Nanobody swaps against a bacterial toxin

The binder, a 126-residue nanobody, covers a patch of a bacterial toxin where a short, partly acidic loop runs from a helix into a strand, with aromatic and aliphatic side chains on the strands nearby. All structures and binding outcomes described here are computed, not measured.

Target sequence: MIYRANKPEEAIKSQINKEKHGIDFVDAQNLWRDENALIIPANIVDEEIRYALISKFQNKCYIAIFTLRSDIYRIISVRRCRKNEEKNYEKDNGPRV

Starting binder: DVQLVESGGGLVQAGGSLRLSCAASGFTFSSRAMYWGRQAPGKGREWVSGINSDGSRTAYASSVKGRFTISRDNAKNTLYLQMNNLKPEDTALYYCVKMPHRVVAIDLFLPLPSYWGQGTQVTVSS

Predicted complex (target, then binder):
Amino acid sequence: MIYRANKPEEAIKSQINKEKHGIDFVDAQNLWRDENALIIPANIVDEEIRYALISKFQNKCYIAIFTLRSDIYRIISVRRCRKNEEKNYEKDNGPRV
Amino acid sequence: DVQLVESGGGLVQAGGSLRLSCAASGFTFSSRAMYWGRQAPGKGREWVSGINSDGSRTAYASSVKGRFTISRDNAKNTLYLQMNNLKPEDTALYYCVKMPHRVVAIDLFLPLPSYWGQGTQVTVSS
Repeated sequence: MIYRANKPEEAIKSQINKEKHGIDFVDAQNLWRDENALIIPANIVDEEIRYALISKFQNKCYIAIFTLRSDIYRIISVRRCRKNEEKNYEKDNGPRV
Repeated sequence: DVQLVESGGGLVQAGGSLRLSCAASGFTFSSRAMYWGRQAPGKGREWVSGINSDGSRTAYASSVKGRFTISRDNAKNTLYLQMNNLKPEDTALYYCVKMPHRVVAIDLFLPLPSYWGQGTQVTVSS
């Protein structure tokens, strides 16, 4: 389970993310459907380990920051990839025949 | 459909050896890190070993380091675990594991929905 929209504070964060970055947390769940998505351990904030997911949805590259709580992934933010982040995704997804 | 089929388990005396195999299909095996996990009776799942996509990097749990060797043959889509100097505490159901996404570190076992085989039983008698 990646995201639950039934909490008011999560819905507010999701809408703010949509306004800033063009994607809400409901649509961002689709980033976990990409089996070629790349997960990078990020850093620790307030005793909480954060991870980055570099993934594609509708032919666009996104990076999602998320954390793990009680075996549930919680999306913190989602934005479009920078060029180096997209290169990392594409290098690992190079042509396969 | 991702399929992981483990084999090579059995009953062995302490100090003995076994070689486990995992036949993989339904995904591009050579592009993914792979892992072995185990579950002893009455205990939770435990990470055992990991190997990156080309086999150049491996990692082991401290309890098996120096005794177990993970390897892979990408031409045969097969993952291996050579287990030497087996101990009764190694008794467990051993699983081949694929993570749903690519992960940068092979010693990172995320609690994600993962693909686990049916397992192969290893029983070490004293």

Numbering runs sequentially along each chain rather than by an antibody scheme. In the starting model, binder R102 and V104 in CDR3 pair backbone to backbone with target A37 and I39, while binder H101 lies against target W32, A37 and I39. Later CDR3 residues rest on target I39, P41, Y51, L68 and Y73, and binder R32 in CDR1 meets target E35. Every swap is in the binder, and each mutant is built on and compared with the incumbent, the best design so far.

1. For the mutant with L112→P and Y115→P, both in CDR3, binding to the target probably deteriorates. Binder L112 packs against target I39, whereas Y115 has no stable contact. The mutant cannot be placed reliably on the target, so its contacts are unknown. Proline removes a backbone NH and restricts the chain, and either new ring could distort the loop. Both swaps are dropped.

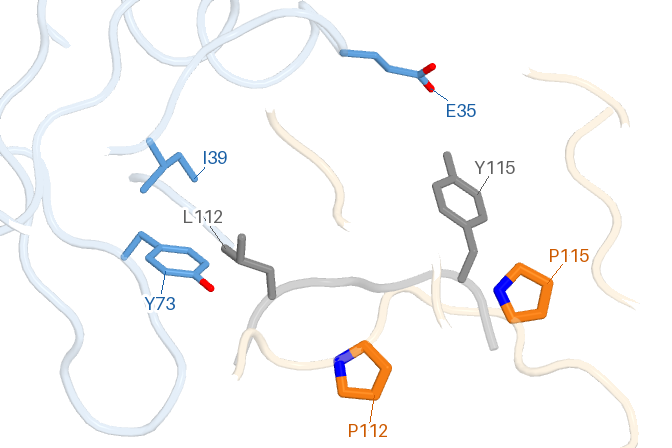
L112→P and Y115→P overlaid on the earlier pose near target E35, I39 and Y73, with old side chains gray, new ones orange and target residues blue. Each close-up shows one of several predicted models, with close polar atoms joined by dashes; the description keeps to bonds found in a majority of the models.

2. Engineered into the incumbent, P111→G is predicted to loosen binding greatly. This CDR3 proline rests on target L68, and with glycine the model finds no dependable binding position. The swap removes a small hydrophobic surface and replaces the most constrained backbone with the most flexible, which may leave the long loop poorly organized. P111 stays.

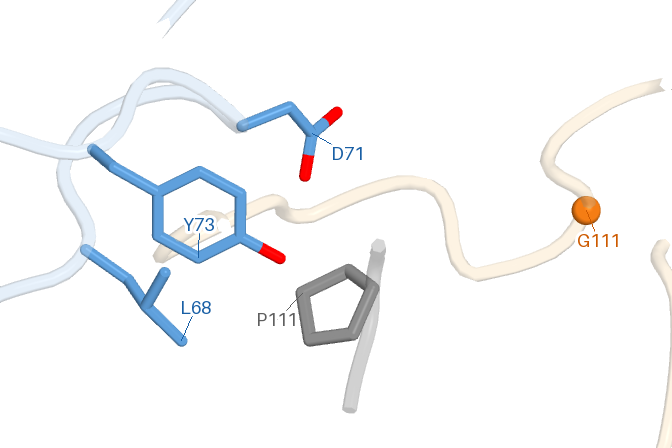
P111→G overlaid on the earlier pose, with target L68, D71 and Y73.

3. Consider V103→L in CDR3. Relative to the incumbent, predicted affinity is lowered. Binder V103 only grazes target I39, and the mutant's placement is uncertain, so contacts explain little. The valine does sit between the residues that pair with the target backbone, where its beta-branched shape may help keep the chain extended. The swap is dropped.

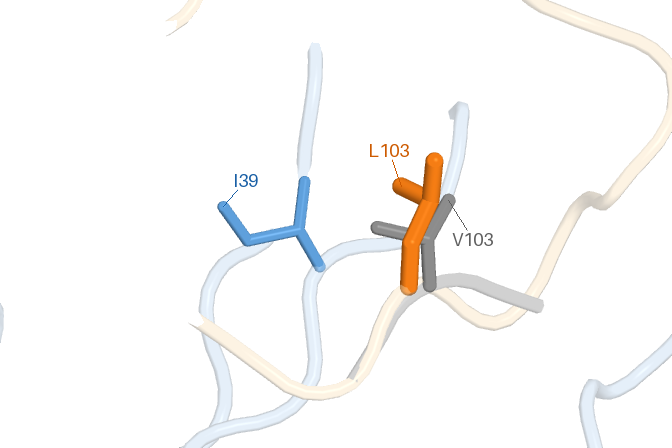
V103→L beside target I39.

4. Binding under P113→K is predicted to be impaired. This CDR3 proline lies against target Y73, a favorable kind of ring-on-ring contact. No reliable complex emerges with lysine, which is flexible and charged and plausibly replaces neither the packing nor the backbone constraint. P113 stays.

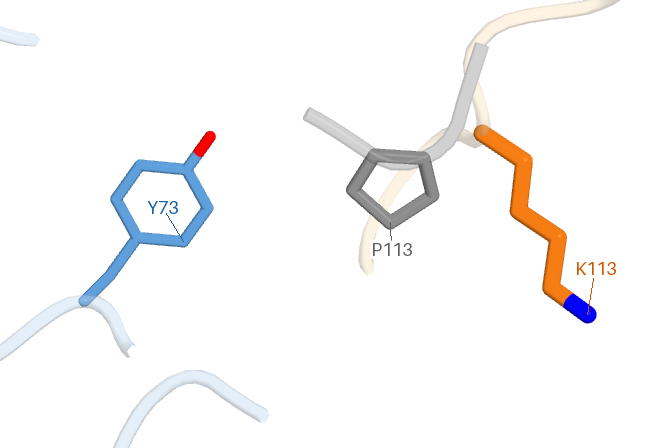
P113→K overlaid on the earlier pose, with target Y73.

5. In CDR1, R32→Y is computed to be an affinity-reducing change. Binder R32 packs against target E35 and hydrogen-bonds to its backbone, while the tyrosine mutant has no well-defined pose. A neutral, rigid ring is probably a poorer partner for this acidic loop than a long cationic side chain. The incumbent stands.

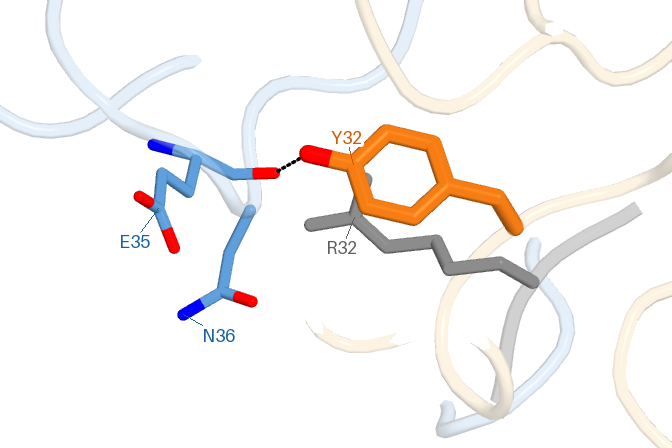
R32→Y near target E35 and N36.

6. For the CDR3 mutant with R102→S and L110→I, binding probably deteriorates sharply. Besides its backbone pairing, binder R102 hydrogen-bonds to the backbones of target N36 and Y89 and packs on L38. Binder L110 lies against target Y51. The mutant cannot be positioned with confidence. Serine lacks arginine's reach and looks the more disruptive swap, but the two are not tested apart. Neither is kept.

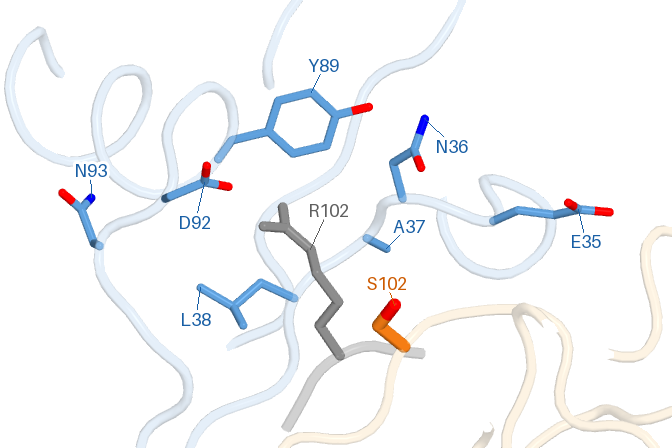
R102→S among target residues including N36, L38 and Y89.

7. Introduced into CDR1, R32→K is predicted to tighten binding. Where arginine packs on target E35 and bonds to its backbone, lysine forms a salt bridge with the side chain. Direct charge pairing is a likely source of the gain, and fits the poorer showing of neutral tyrosine here. The K32 mutant becomes the incumbent.

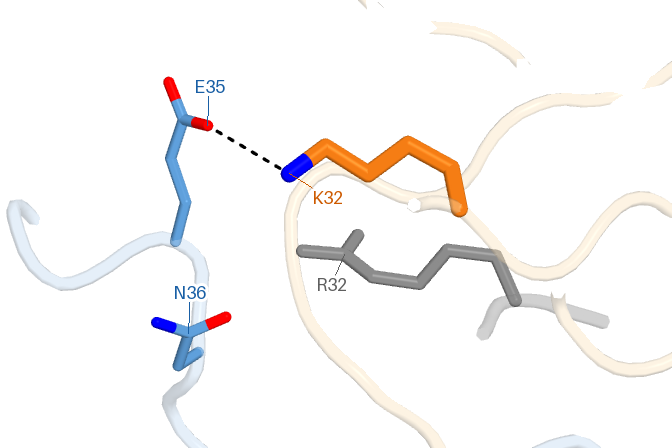
R32→K near target E35 and N36.

8. Consider H101→P together with V104→A, both in CDR3. The expected affinity falls far below the incumbent's. Binder H101 hydrogen-bonds to the backbones of target W32 and D34 and packs on W32, A37 and I39. Binder V104 covers target L38 and I40 and pairs with the I39 backbone. No trustworthy pose remains. Proline cannot donate histidine's hydrogen bonds and may bend the paired segment, though alanine's share in the loss is unknown. Both are dropped.

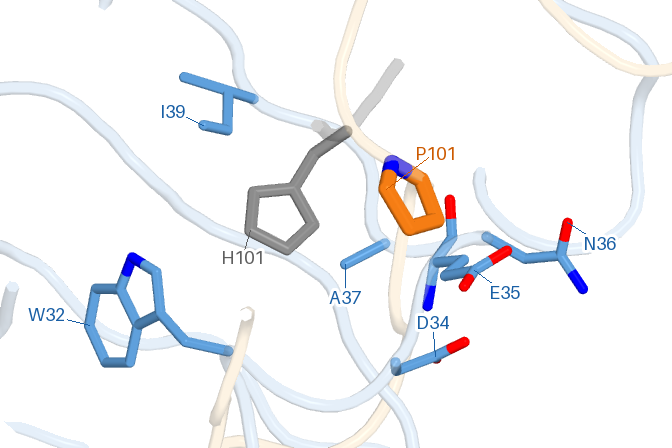
H101→P overlaid on the earlier pose, with target residues including W32, D34, A37 and I39.

9. Binding under Y35→W in CDR1 and A105→L in CDR3 is modelled as impaired. Neither tyrosine nor tryptophan at binder position 35 holds a contact with the target. L105 reaches target P41, which alanine does not, so the contacts do not explain the decline. Added bulk might disturb the nanobody's own packing. The incumbent is unchanged.

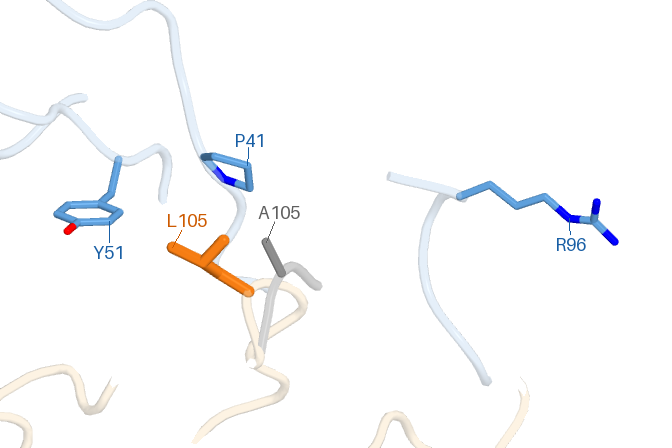
A105→L with target P41, Y51 and R96.

10. In CDR3, the pair V103→Y and V104→Y is predicted to reduce affinity. Binder Y103 packs on target I39, which valine only brushes, along with P95. Binder Y104 keeps the contact with target L38 and adds R96, but the packing on I40 and the backbone hydrogen bond with I39 are gone. Adjacent aromatic rings may crowd the strand pairing, costing more than their extra surface returns. Neither is carried forward.

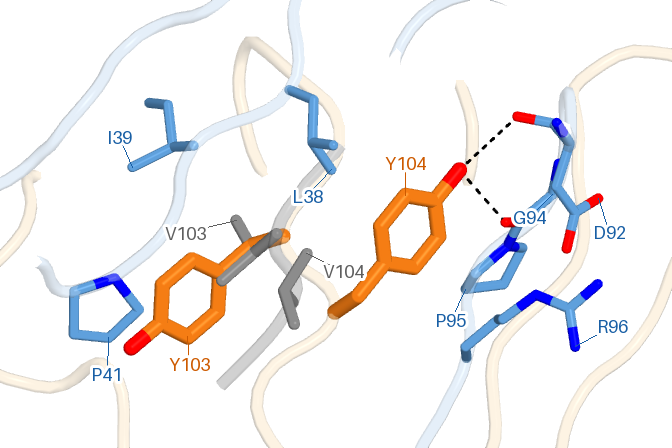
V103→Y and V104→Y among target residues including L38, I39, P95 and R96.

11. For the mutant with K32→R in CDR1 and P100→R in CDR3, binding probably improves. Binder position 32 trades its salt bridge with target E35 for the earlier backbone hydrogen bond. P100 has no lasting contact, and R100 lightly touches target M1, W32 and E35. Because position 32 reverts, this mutant differs from the starting binder only by P100→R, which accounts for its advantage over that design. Extra positive charge near the acidic loop or a freer backbone could be the reason, as the direct contacts are slight. The mutant with R32 and R100 is the new incumbent.

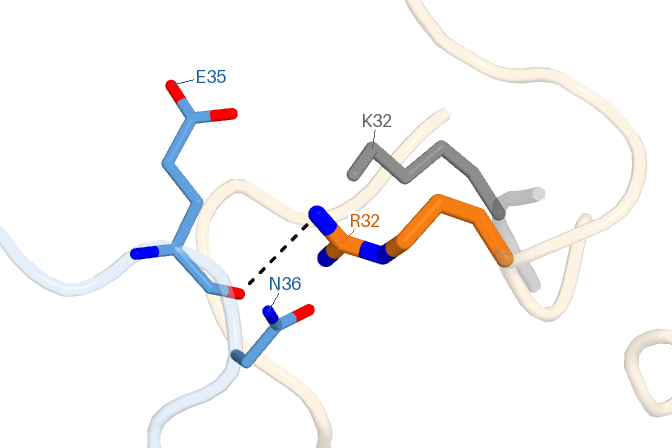
K32→R near target E35 and N36.

12. Placed in the incumbent, S53→H in CDR2 and R102→H in CDR3 are predicted to loosen binding greatly. In the incumbent's model, binder S53 hydrogen-bonds to target D92, and binder R102 reaches the backbone of target K91 as well as N36 and Y89. The mutant has no reliable placement. Histidine is bulkier than serine, and shorter and usually less charged than arginine, so it could fit badly at either site. Both swaps are dropped.

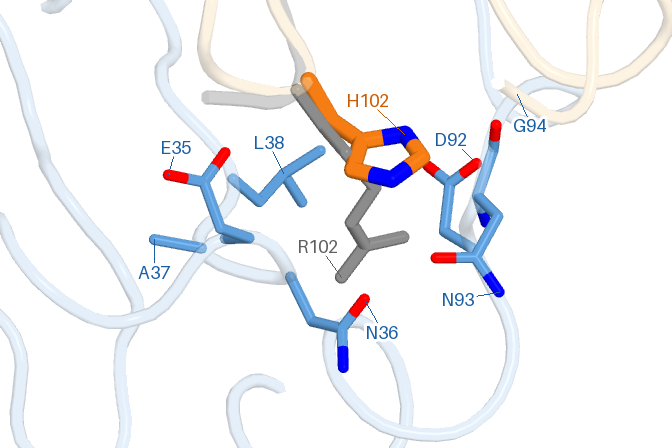
R102→H among target residues including N36, L38 and D92.

13. Consider V104→S with L112→M, both in CDR3. Relative to the incumbent, predicted affinity is raised. Binder S104 gives up valine's packing on target L38 and I40, but keeps the backbone pairing with I39 and adds a side-chain hydrogen bond to that residue's backbone. Binder M112 still packs on target I39 and extends to Y51, and binder L108 gains contact with target I39 and I40. A small hydroxyl may reinforce the strand pairing while flexible methionine fills the neighboring hydrophobic surface, but neither swap can be credited alone. Both enter the incumbent.

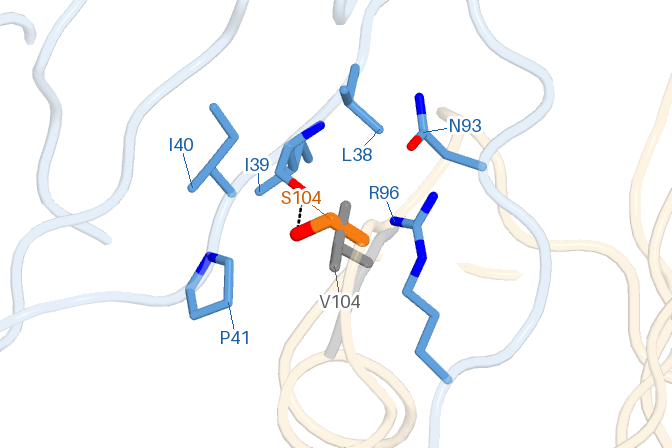
V104→S among target residues including L38, I39 and I40.

14. Binding under V103→T in CDR3 is expected to be impaired. Valine lightly touches target L38, I39 and N93, whereas threonine hydrogen-bonds to the I39 backbone. The binder shifts, bringing its R100, P111 and M112 against target E35, L68 and F66, respectively. Meanwhile binder S53 and R57 lose their hydrogen bonds to target D92, and binder D54 moves away from that like charge. The lost CDR2 bonds seem to outweigh the gains. Threonine is beta-branched too, so shape alone cannot explain the preference for valine, which stays.

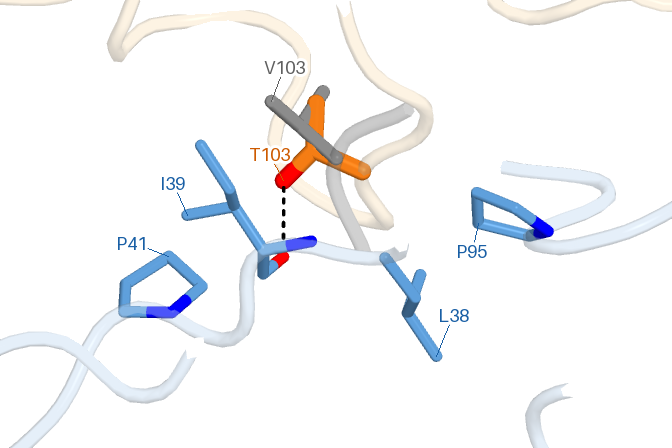
V103→T with target L38, I39, P41 and P95.

15. In CDR2, I51→V with N52→D is computed to be an affinity-reducing pair. Binder I51 brushes target P95 and binder N52 packs on target D92, but neither replacement keeps a stable contact. The pose shifts and again loses the S53 and R57 hydrogen bonds to target D92, along with the close approach of D54. Binder R100, S104 and L110 gain packing on target E35, I40 and I39, respectively. A further carboxylate beside target D92 could repel it, although the shorter valine may also contribute. Both are dropped.

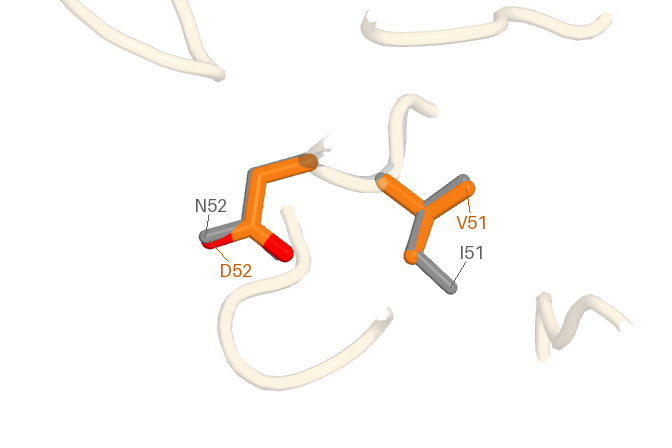
I51→V and N52→D, with the old binder overlaid on the new pose and no target residue near enough to draw.

16. For the mutant with R32→Y in CDR1 and V103→T in CDR3, binding probably deteriorates severely. Binder Y32 only skims target E35, losing arginine's hydrogen bond. Binder T103 packs on target I39 and bonds to its backbone. The pose shifts, and CDR2 once more lets go of target D92, which now forms a salt bridge with binder R102. Each swap has fared worse alone, so their costs plausibly combine beyond what the new bridge repays. The incumbent stands.

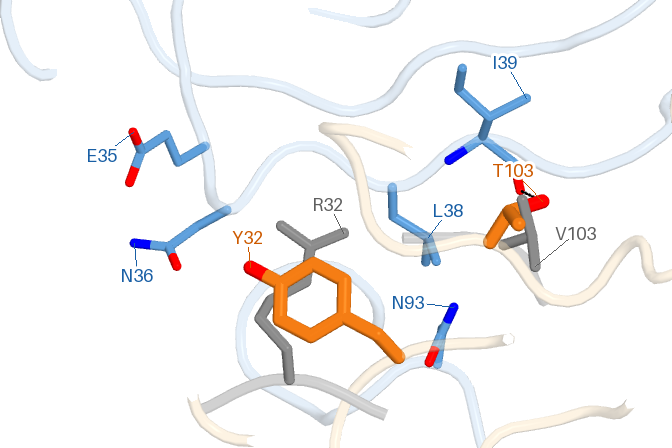
R32→Y and V103→T with target E35, N36, L38, I39 and N93.

17. Engineered into CDR3, P111→V is predicted to loosen binding greatly. In the incumbent, this proline only lightly touches target Y51 and L68. Valine holds no contact, and the binder adopts a different pose. Since both flexible glycine and hydrophobic valine do so poorly, proline's main job is probably to shape the loop. P111 stays.

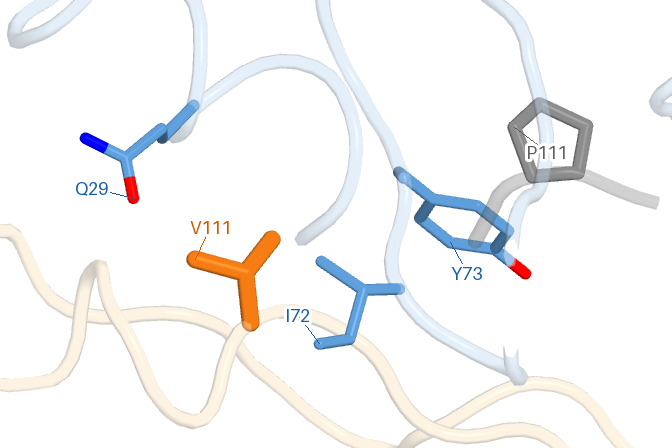
P111→V, with the old binder overlaid on the new pose and target Q29, I72 and Y73 drawn.

18. Consider G50→Y in CDR2 with R102→I in CDR3. Predicted affinity is far lower than the incumbent's. Binder G50 just touches target P95 and may leave little room for a ring. Isoleucine could supply packing like that of R102 on target L38, but no side-chain hydrogen bonds to N36, Y89 or K91. The model cannot settle on a pose, and either swap could be responsible. Neither is kept.

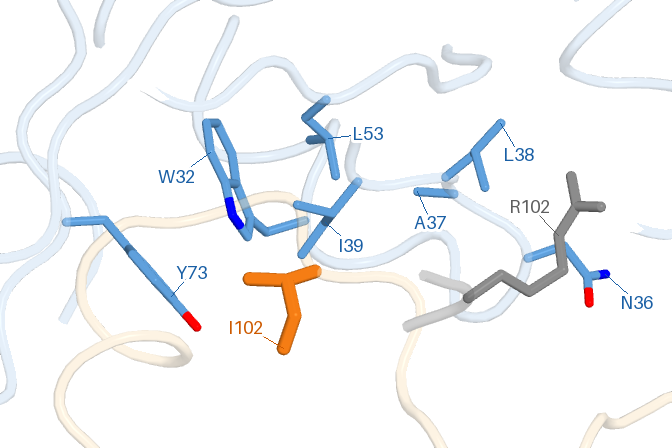
R102→I overlaid on the earlier pose, with target residues including N36, A37, L38 and I39.

19. Binding under R102→S and P113→L, both in CDR3, is predicted to be heavily impaired. The binder takes a different pose in which neither new residue holds a contact. Gone are the hydrogen bonds, packing and backbone pairing of binder R102, and the contact of binder P113 with target Y73. Every mutant lacking R102 suffers a large predicted loss, which points to that arginine, although each also carries another swap. Both swaps are dropped.

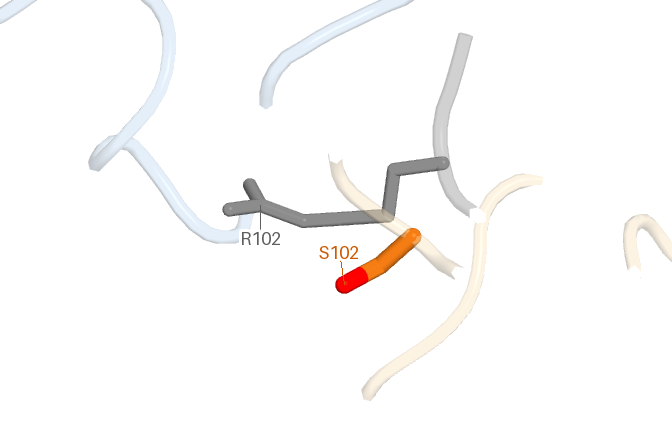
R102→S, with the old binder overlaid on the new pose and no target residue near enough to draw.

The best design overall is mutant 13, which differs from the start by P100→R, V104→S and L112→M. It is predicted to bind far better than the starting nanobody, and its interface is modelled with confidence.

Final binder: DVQLVESGGGLVQAGGSLRLSCAASGFTFSSRAMYWGRQAPGKGREWVSGINSDGSRTAYASSVKGRFTISRDNAKNTLYLQMNNLKPEDTALYYCVKMRHRVSAIDLFLPMPSYWGQGTQVTVSS

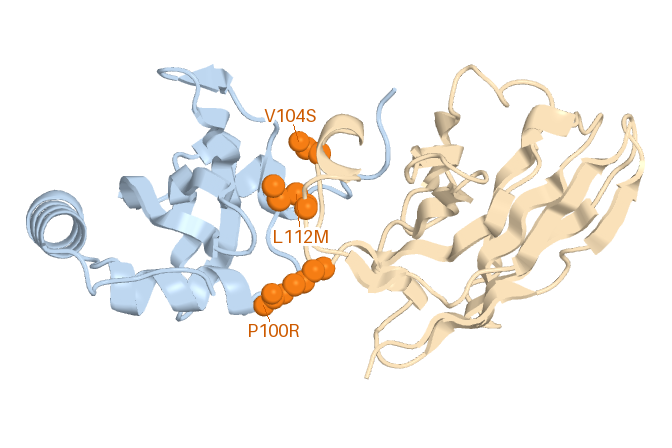
The final complex, with the target pale blue, the binder pale orange and side chains that differ from the start shown as orange spheres.

Against this target, the predictions favor a CDR3 that pairs with the backbone of target A37 and I39. Histidine at binder 101 packs toward target W32, and arginine at 102 reaches the backbones of target N36, Y89 and K91. Valine is preferred at 103 over leucine or threonine. Serine at 104 and methionine at 112 are favored as a pair, with M112 and L108 covering target I39 and Y51. Prolines are preferred at binder 111, probably for loop shape, and at 113, against target Y73.

Near target E35, the predictions favor positive side chains: lysine or arginine at binder 32, and arginine at 100. At target D92, they favor keeping the packing of binder N52 and the hydrogen bonds from S53 and R57. They weigh against tyrosine at 32 and against removing R102 or either loop proline. On the evidence of paired swaps, they also discourage aromatic bulk at 103 and 104, new prolines in CDR3, and more negative charge facing target D92. An added contact is of little predicted value when it comes at the cost of the strand pairing or the hold of CDR2.